Mutating a minibinder against a gamma-butyrobetaine hydroxylase-like domain

The surface covered by this binder consisted mostly of loops, with small stretches of helix and strand, and it mixed nonpolar side chains with tyrosines and charged groups. It belonged to a gamma-butyrobetaine hydroxylase-like N-terminal domain-containing protein from the Terrabacteria group. Every structure described here, and every gain, loss or tie in binding, was computed rather than measured.

The target sequence: MADVFHRPTGWRILAERRVFEMTWDDAQVSEYAWEPFRRACPCAYCAGEGAYKGNVSADTTFTEKQTELKEVYAVGRYGLTPEWDDGHDTGIYTFKMLRRAAGLE

The starting minibinder, 88 residues long: SRRKKYVNAIVKLLRKWKKFAEEEGIPFSIFFLNNAFGIFGLLRKMGLSDKEVKEIYKRIMKGVKELIKQGKPEFTSDDVIKIVKKLQ

A model of the two together, with the target as the first chain:
């Protein structure tokens, strides 16, 4: 019933604007500025999990390399992993998360 | 034993993560890879030294990387539980 699952049809790294762009199967387009995109990393190192306090907050000052988006890889049918110039690649952003963050869910 | 205590605690966490992954509608492997550092926090809260925590975490992640390398990138909670129980 509320089981509609939207999938990306593609994505691009728009380096001049420092934006990650996604296109979706419902013709929607979403954009994620690199610094907020990095700040939203869902991995436990960044965001925390249970007893582990994460290392990234609203107050975190990133280095240049930490917010330089190098590449983005698909993870199965469920999400993607950005690779940043500092080597951080442990966050798996689900498509549900990405749509919600863009106000599309 | 102390080793049995933290192995049991990790197993309990993995079973909880299985349920969370099911509720989110994603494979356990994706949930685990995102949240693996939570094991670090669990062990610290149990009073293990930083050296012990790093070693345990490293051994678990080595086992998981081996599963992926051997062609099981969508490993299950049972797969990781087996790895964790080998720490005993």
């Amino acid at each position: 019933m509320a089981d509609v699952f939207h999938r990306p049809t593609g994505w691009r790294i728009l380096a001049e604007r420092r934006v990650f762009e996604m296109t979706w199967d419902d013709a929607q387009v979403s954009e994620y500025a690199w610094e907020p995109f990095r700040r939203a990393c869902p991995c436990a190192y960044c965001a925390g999990e249970g007893a582990y306090k994460g290392n990234v907050s609203a107050d975190t000052t990133f280095t240049e390399k930490q917010t330089e988006l190098k590449e983005v890889y698909a993870v199965g049918r469920y999400g993607l992993t950005p690779e940043w110039d500092d080597g951080h690649d442990t966050g798996i952003y689900t498509f549900k998360m990405l749509r919600r963050a863009a106000g599309l869910e | 034993s102390r080793r049995k205590k933290y192995v049991n605690a990790i197993v309990k966490l993995l079973r909880k993560w299985k349920k969370f992954a099911e509720e989110e509608g994603i494979p356990f492997s994706i949930f685990f890879l995102n949240n693996a550092f939570g094991i670090f926090g669990l062990l610290r809260k149990m009073g293990l030294s930083d050296k012990e925590v790093k070693e345990i975490y490293k051994r678990i992640m080595k086992g998981v990387k081996e599963l992926i390398k051997q062609g099981k990138p969508e490993f299950t909670s049972d797969d990781v539980i087996k790895i964790v129980k080998k720490l005993q």

The binder's second helix made most of the contacts. Its Ile30 lay against target Val75, Tyr78 and Ile92, and its Leu33 and Asn34 also met Ile92. Farther along, binder Asn35 touched target Glu49, Phe37 rested on target Ala44, Tyr45 and Tyr52, and Lys45 reached target Ala51. Outside that helix, binder Trp17 hydrogen-bonded to Glu49 and binder Pro27 leaned on Tyr78. Each mutant was made from the running best, initially this design, and all mutations were in the binder.

The Ile30Val mutant was compared with the running best, and its predicted binding was worse. Valine is a carbon shorter than isoleucine and probably filled less of the nonpolar patch at target Val75, Tyr78 and Ile92, although the mutant could not be placed reliably on the target.

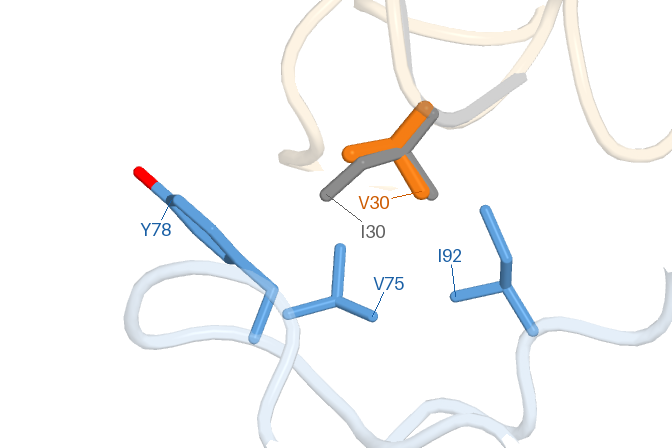
Ile30Val laid onto the earlier design's pose near target Val75, Tyr78 and Ile92, with the old side chain gray, the new one orange and target residues blue. In every panel, a dashed line is a polar contact in that particular model; some don't hold up in repeat predictions, and the text doesn't count them.

For Ile26Phe/Asn34Trp, the computed verdict was strongly destabilizing for binding. Loop residue Ile26 had only grazed target Tyr78 and Thr94, whereas the Asn34 side chain had hydrogen-bonded to the backbone of target Ile92. No dependable complex emerged. Tryptophan may have been too large for that site, but the two effects could not be separated.

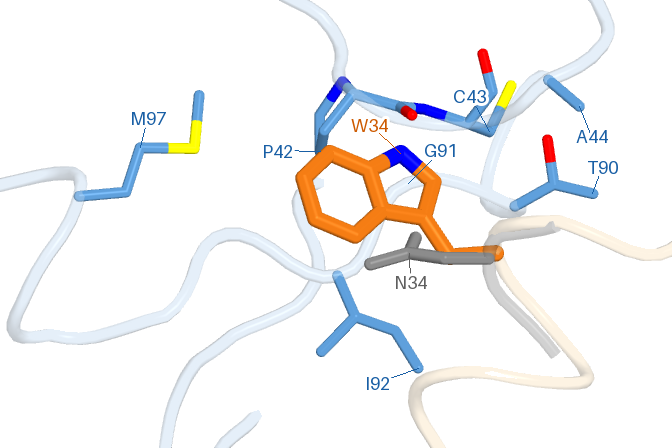
Asn34Trp laid onto the earlier design's pose, with target Pro42, Cys43, Ala44 and Ile92 among the residues drawn.

The predicted affinity of Ile26Met/Phe37Leu trailed that of the running best. Leucine lacks the flat ring that Phe37 had set against target Ala44, Tyr45 and Tyr52, which might explain the loss. However, the new binding geometry was uncertain, and the loop mutation could have contributed.

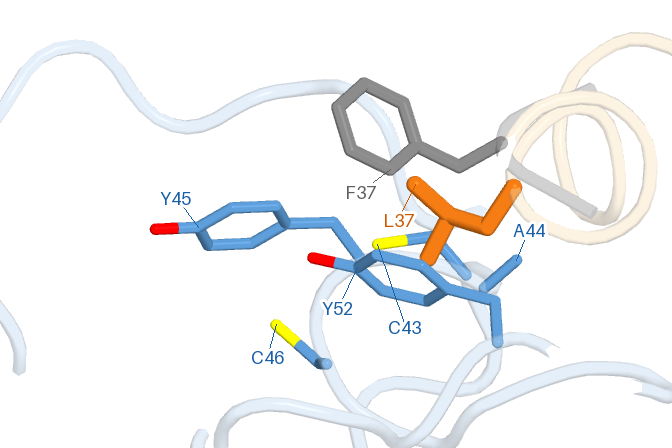
Phe37Leu superimposed on the earlier design's pose beside target Ala44, Tyr45 and Tyr52.

Set against the running best, Asn35Lys was predicted to bind far better. Asparagine had simply rested against target Glu49. Lysine kept that contact and added a salt bridge, so pairing a positive charge with the carboxylate was the likely benefit. This mutant became the running best.

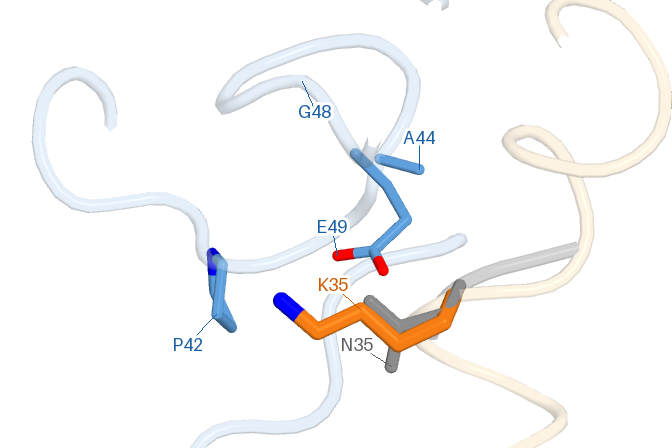
Asn35Lys with target Pro42, Ala44, Gly48 and Glu49.

Ile30Val/Lys45Arg was modelled as strongly destabilizing for binding. Ile30 had been touching target Val75 and Ile92, and Lys45 target Ala51, but the mutant had no trustworthy placement. Valine had already fared poorly alone, while the share due to arginine remained unknown.

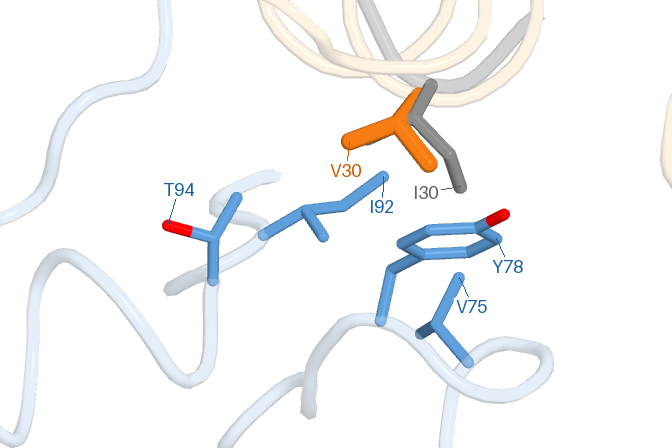
Ile30Val with target Val75, Tyr78, Ile92 and Thr94.

The affinity expected from Arg44Pro/Glu74Asn fell below that of the running best. Binder Arg44 and Glu74 had brushed target Tyr52 and Tyr78, respectively. Neither replacement kept a lasting contact, although binder Phe40 now met Tyr52. Proline lacks a backbone amide hydrogen and may have disturbed the second helix, but it was not tested alone.

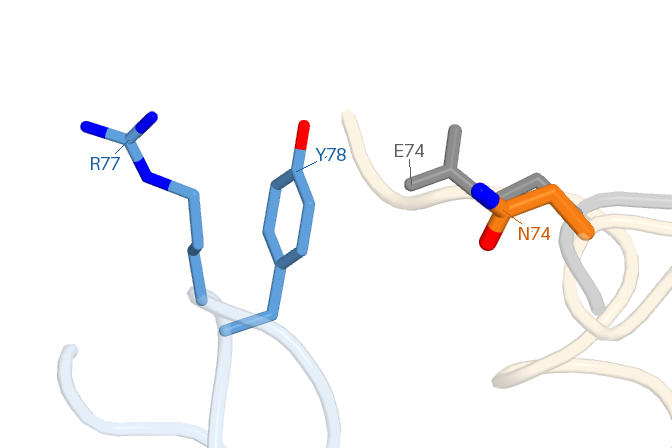
Glu74Asn beside target Arg77 and Tyr78.

When Asn34Asp was weighed against the running best, its computed binding was far worse. Asn34 had made a main-chain hydrogen bond with target Ala44 and a side-chain one to the backbone of target Ile92. Aspartate has nearly the same shape, but its charged side chain cannot donate a hydrogen bond, a plausible reason why no convincing complex formed.

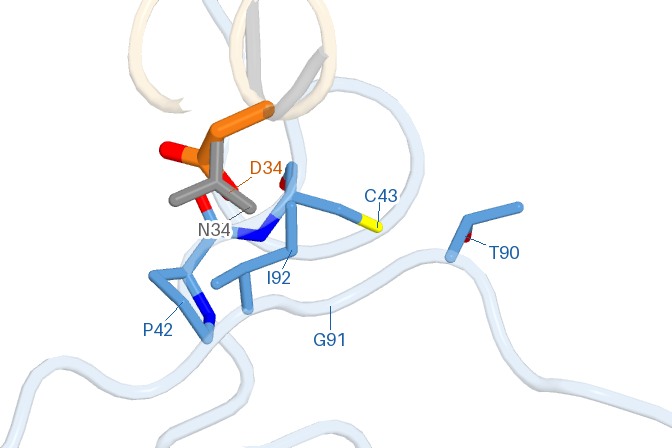
Asn34Asp laid onto the earlier design's pose near target Pro42, Cys43, Thr90, Gly91 and Ile92.

The prediction for Phe37Trp was a large destabilization of binding. The bigger ring kept target Tyr45 and Tyr52, reached Ala44 and hydrogen-bonded to Tyr52, while binder Lys45 lost target Ala51. These contacts did not account for so large a drop.

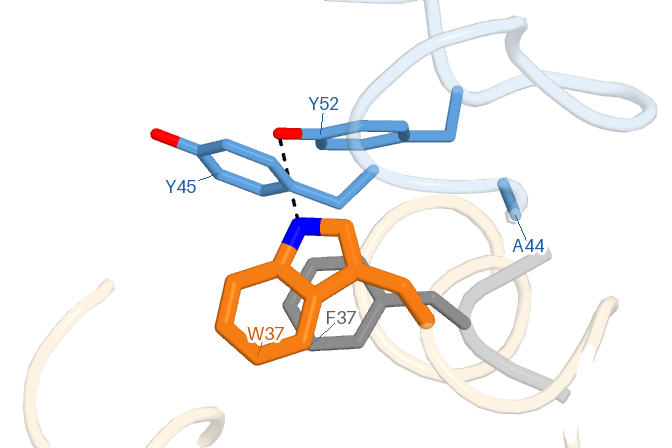
Phe37Trp against target Ala44, Tyr45 and Tyr52.

The modelled affinity of Trp17Ser lagged far behind that of the running best. From the first helix, tryptophan had donated a hydrogen bond to target Glu49. Serine was presumably too short to span that distance, and the mutant's position on the target was unresolved.

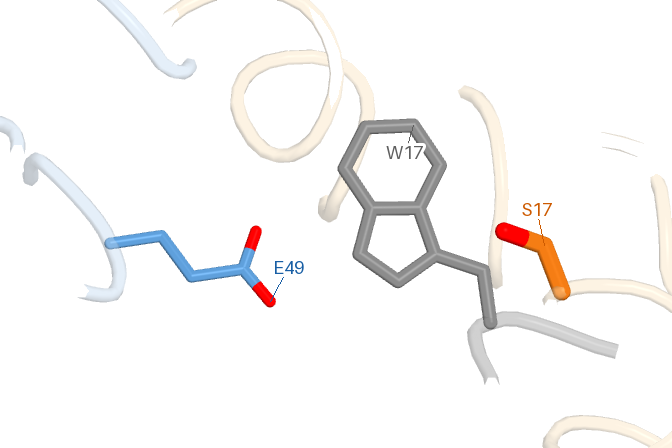
Trp17Ser with target Glu49.

Gly38Trp was assessed against the running best, and its predicted binding was far worse. This second-helix glycine had lain just within reach of target Ala44, Glu49 and Tyr52. The mutant gave no reliable bound arrangement, suggesting that the helix passed too close to the target to admit a bulky ring.

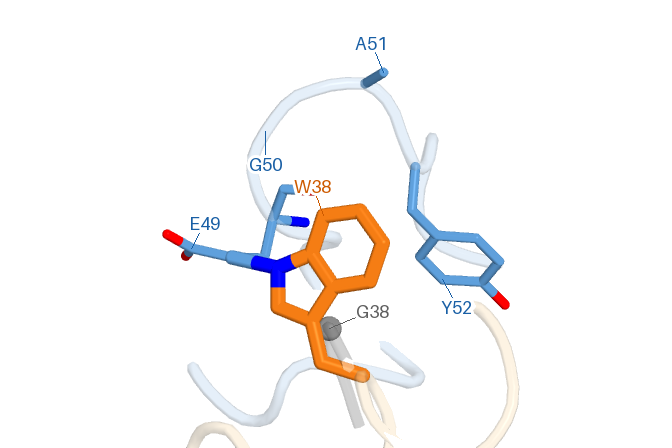
Gly38Trp beside target Glu49, Gly50, Ala51 and Tyr52.

For Phe37His, the computed verdict was roughly neutral, and Phe37 stayed. Histidine kept target Tyr45 and Tyr52 and added Ala44, while binder Phe40 gained Tyr52 and binder Lys45 lost Ala51. A single aromatic ring, even a polar one, apparently suited this site better than tryptophan's fused pair.

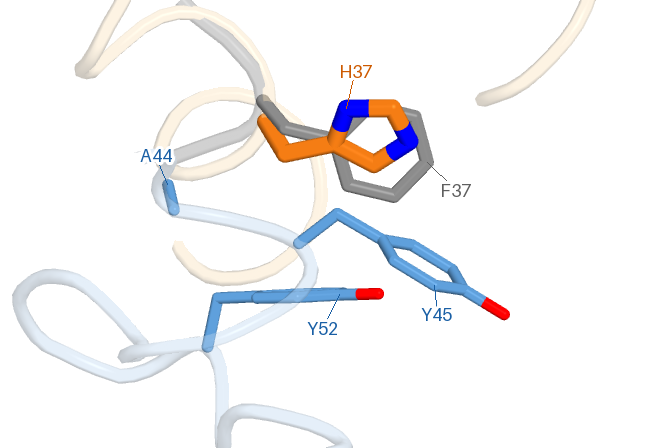
Phe37His against target Ala44, Tyr45 and Tyr52.

The predicted affinity of Gly41Leu fell far short of the running best's. One helical turn beyond Gly38, this glycine had skimmed target Ala51 and Tyr52. A branched side chain probably obstructed that close approach, though the mutant's contacts could not be assigned with confidence.

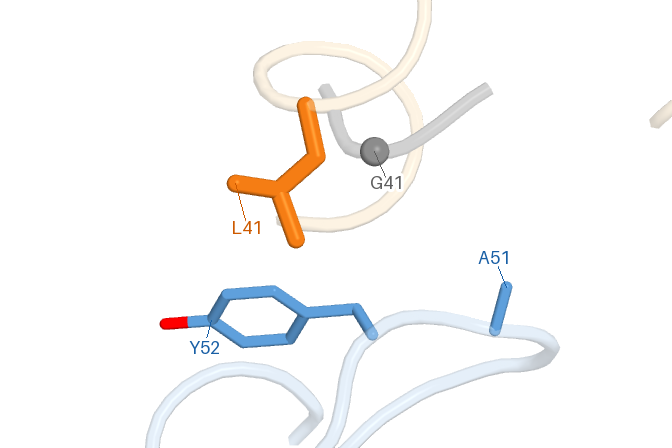
Gly41Leu beside target Ala51 and Tyr52.

Compared with the running best, Phe20Arg was predicted to bind better. Phenylalanine, on the first helix, had made no persistent contact, whereas arginine formed a salt bridge with target Glu49. As at position 35, a long, positive side chain seemed to suit that glutamate. The mutation was carried forward alongside Asn35Lys.

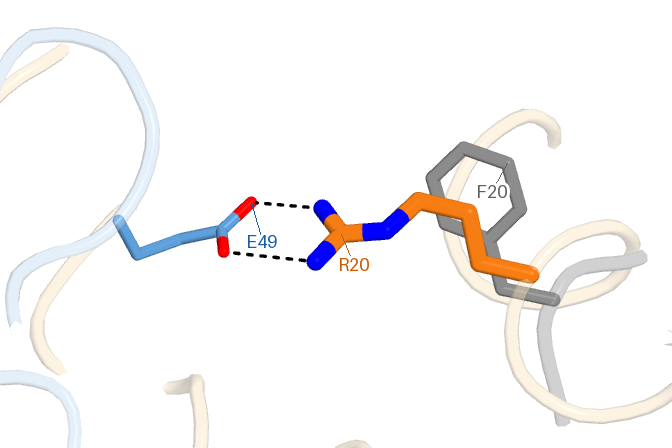
Phe20Arg with target Glu49.

Gly41Phe was computed to destabilize binding severely. The ring lay against target Tyr52, and binder Lys35 gained contact with target Ala44 and a hydrogen bond to the Gly48 backbone, but binder Lys45 left target Ala51. The added bulk may have shifted the helix at a cost the new contacts could not repay.

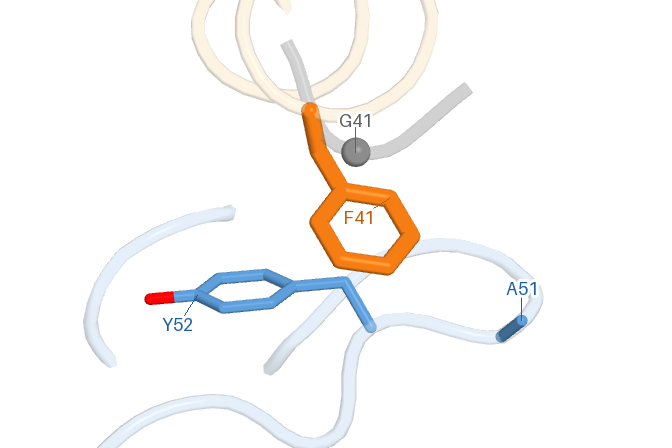
Gly41Phe beside target Ala51 and Tyr52.

The expected affinity of Asn34Ile/Phe37Leu trailed that of the running best by a wide margin. Ile34 kept the main-chain bond with target Ala44 and traded Pro42 for Cys43, but lost the hydrogen bond to Ile92. Leu37 gave up Ala44, and binder Leu33 parted from Ile92. The missing bond was a plausible cause, though neither mutation was isolated.

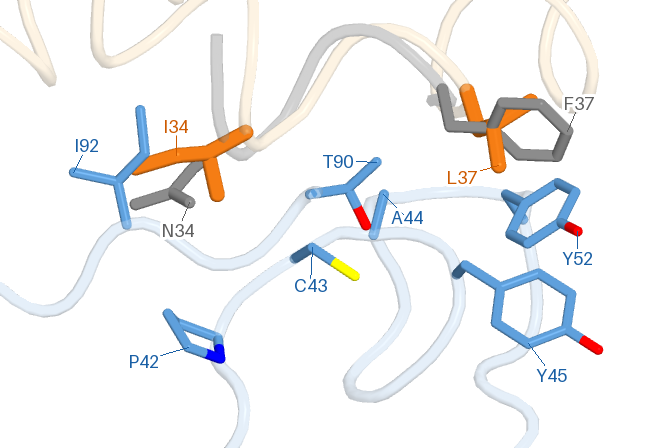
Asn34Ile/Phe37Leu with target residues including Pro42, Cys43, Ala44, Tyr45, Tyr52 and Ile92.

Ile26Leu/Phe40Ile was judged against the running best, and its modelled binding was better. Position 26 still only grazed target Thr94, while Ile40 on the second helix settled against target Tyr52, which Phe40 had not held steadily. That pointed to position 40 without proving it responsible. Both mutations joined the running best.

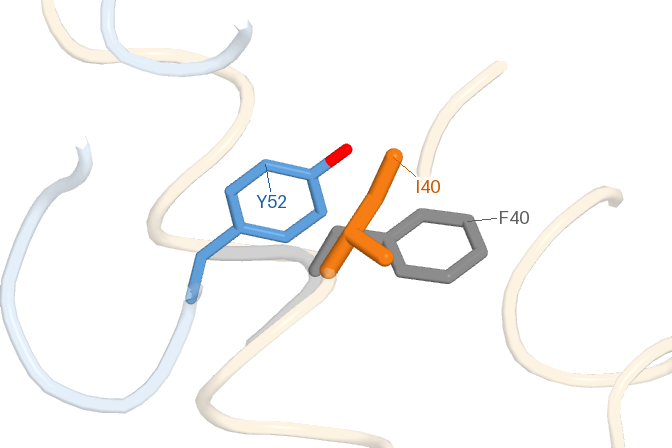
Phe40Ile with target Tyr52.

The predicted effect of Lys16Tyr/Leu26Glu on binding was about neutral, and neither mutation was kept. Position 16, on the first helix, had no regular target contact before or after. Glu26 lay more fully against target Thr94 and binder Asn34 picked up target Cys43, with no evident net benefit.

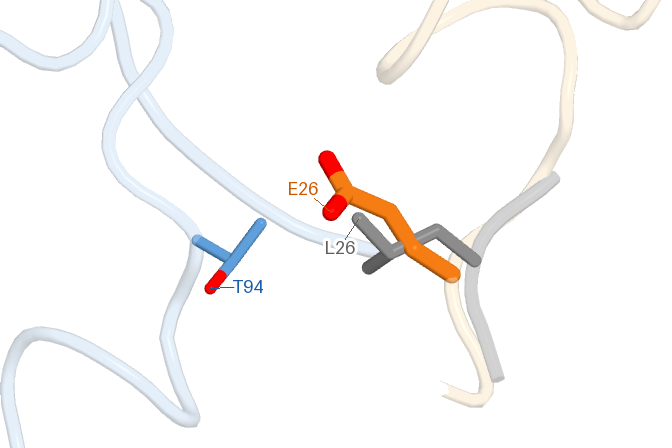
Leu26Glu beside target Thr94.

The computed affinity of Leu42Phe roughly equalled that of the running best, so Leu42 remained. Both side chains made only glancing contact with target Ala51, suggesting a position at the rim of the interface. Binder Trp17 lost its hold on target Glu49, and the contacts did not explain why that was tolerated.

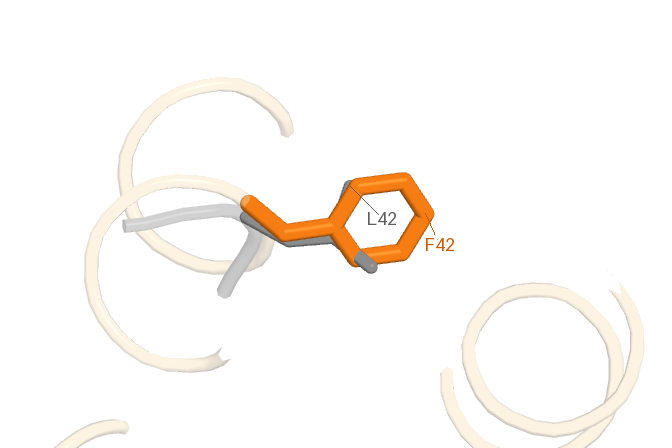
Leu42Phe, with no target residue close enough to be drawn.

Against the running best, Gly41Tyr was predicted to bind far worse. Tyrosine met target Tyr52, but binder Ile40 lost that same residue and binder Lys45 lost target Ala51. Together with the leucine and phenylalanine mutants, this implied that position 41 had no room for bulk.

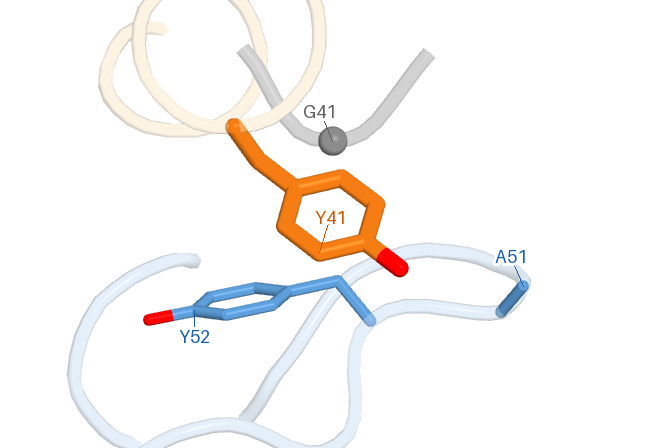
Gly41Tyr beside target Ala51 and Tyr52.

The best design overall was Phe20Arg/Ile26Leu/Asn35Lys/Phe40Ile, which had a confidently modelled interface and was predicted to bind far better than the start. In it, the binder's unchanged Glu74 also formed a salt bridge with target Arg77 and a hydrogen bond to target Tyr78.

Its sequence: SRRKKYVNAIVKLLRKWKKRAEEEGLPFSIFFLNKAFGIIGLLRKMGLSDKEVKEIYKRIMKGVKELIKQGKPEFTSDDVIKIVKKLQ

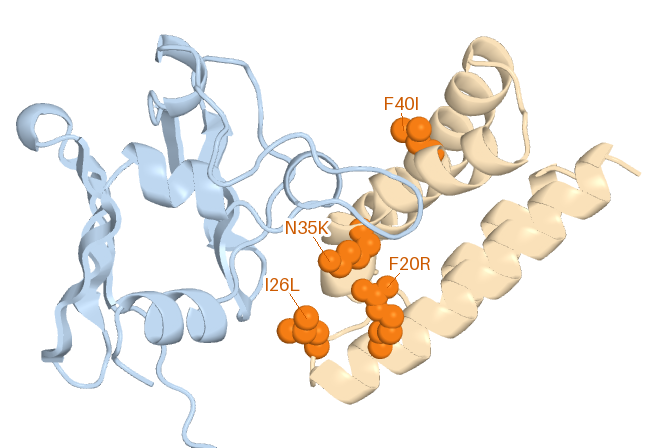
The whole final complex, with the target pale blue, the binder pale orange and side chains that differ from the start as orange spheres.

Taken together, the predictions favored a binder that surrounded target Glu49 with positive charge and hydrogen-bond donors: lysine at 35, arginine at 20 and tryptophan at 17. They favored isoleucine over valine at 30, next to Leu33 on the nonpolar patch around target Ile92, and asparagine at 34 to bond with the target backbone. Against target Tyr45 and Tyr52, they preferred a single aromatic ring at 37, probably helped by isoleucine at 40.

The predictions disfavored shortening binder residues 17 or 30, putting an acid at 34, enlarging 37 to tryptophan, and replacing Gly38 or Gly41 with bulky side chains. Those glycines appeared to let the helix lie close enough for their neighbors to reach the target, which the predictions rewarded more than the extra contact a large ring could make.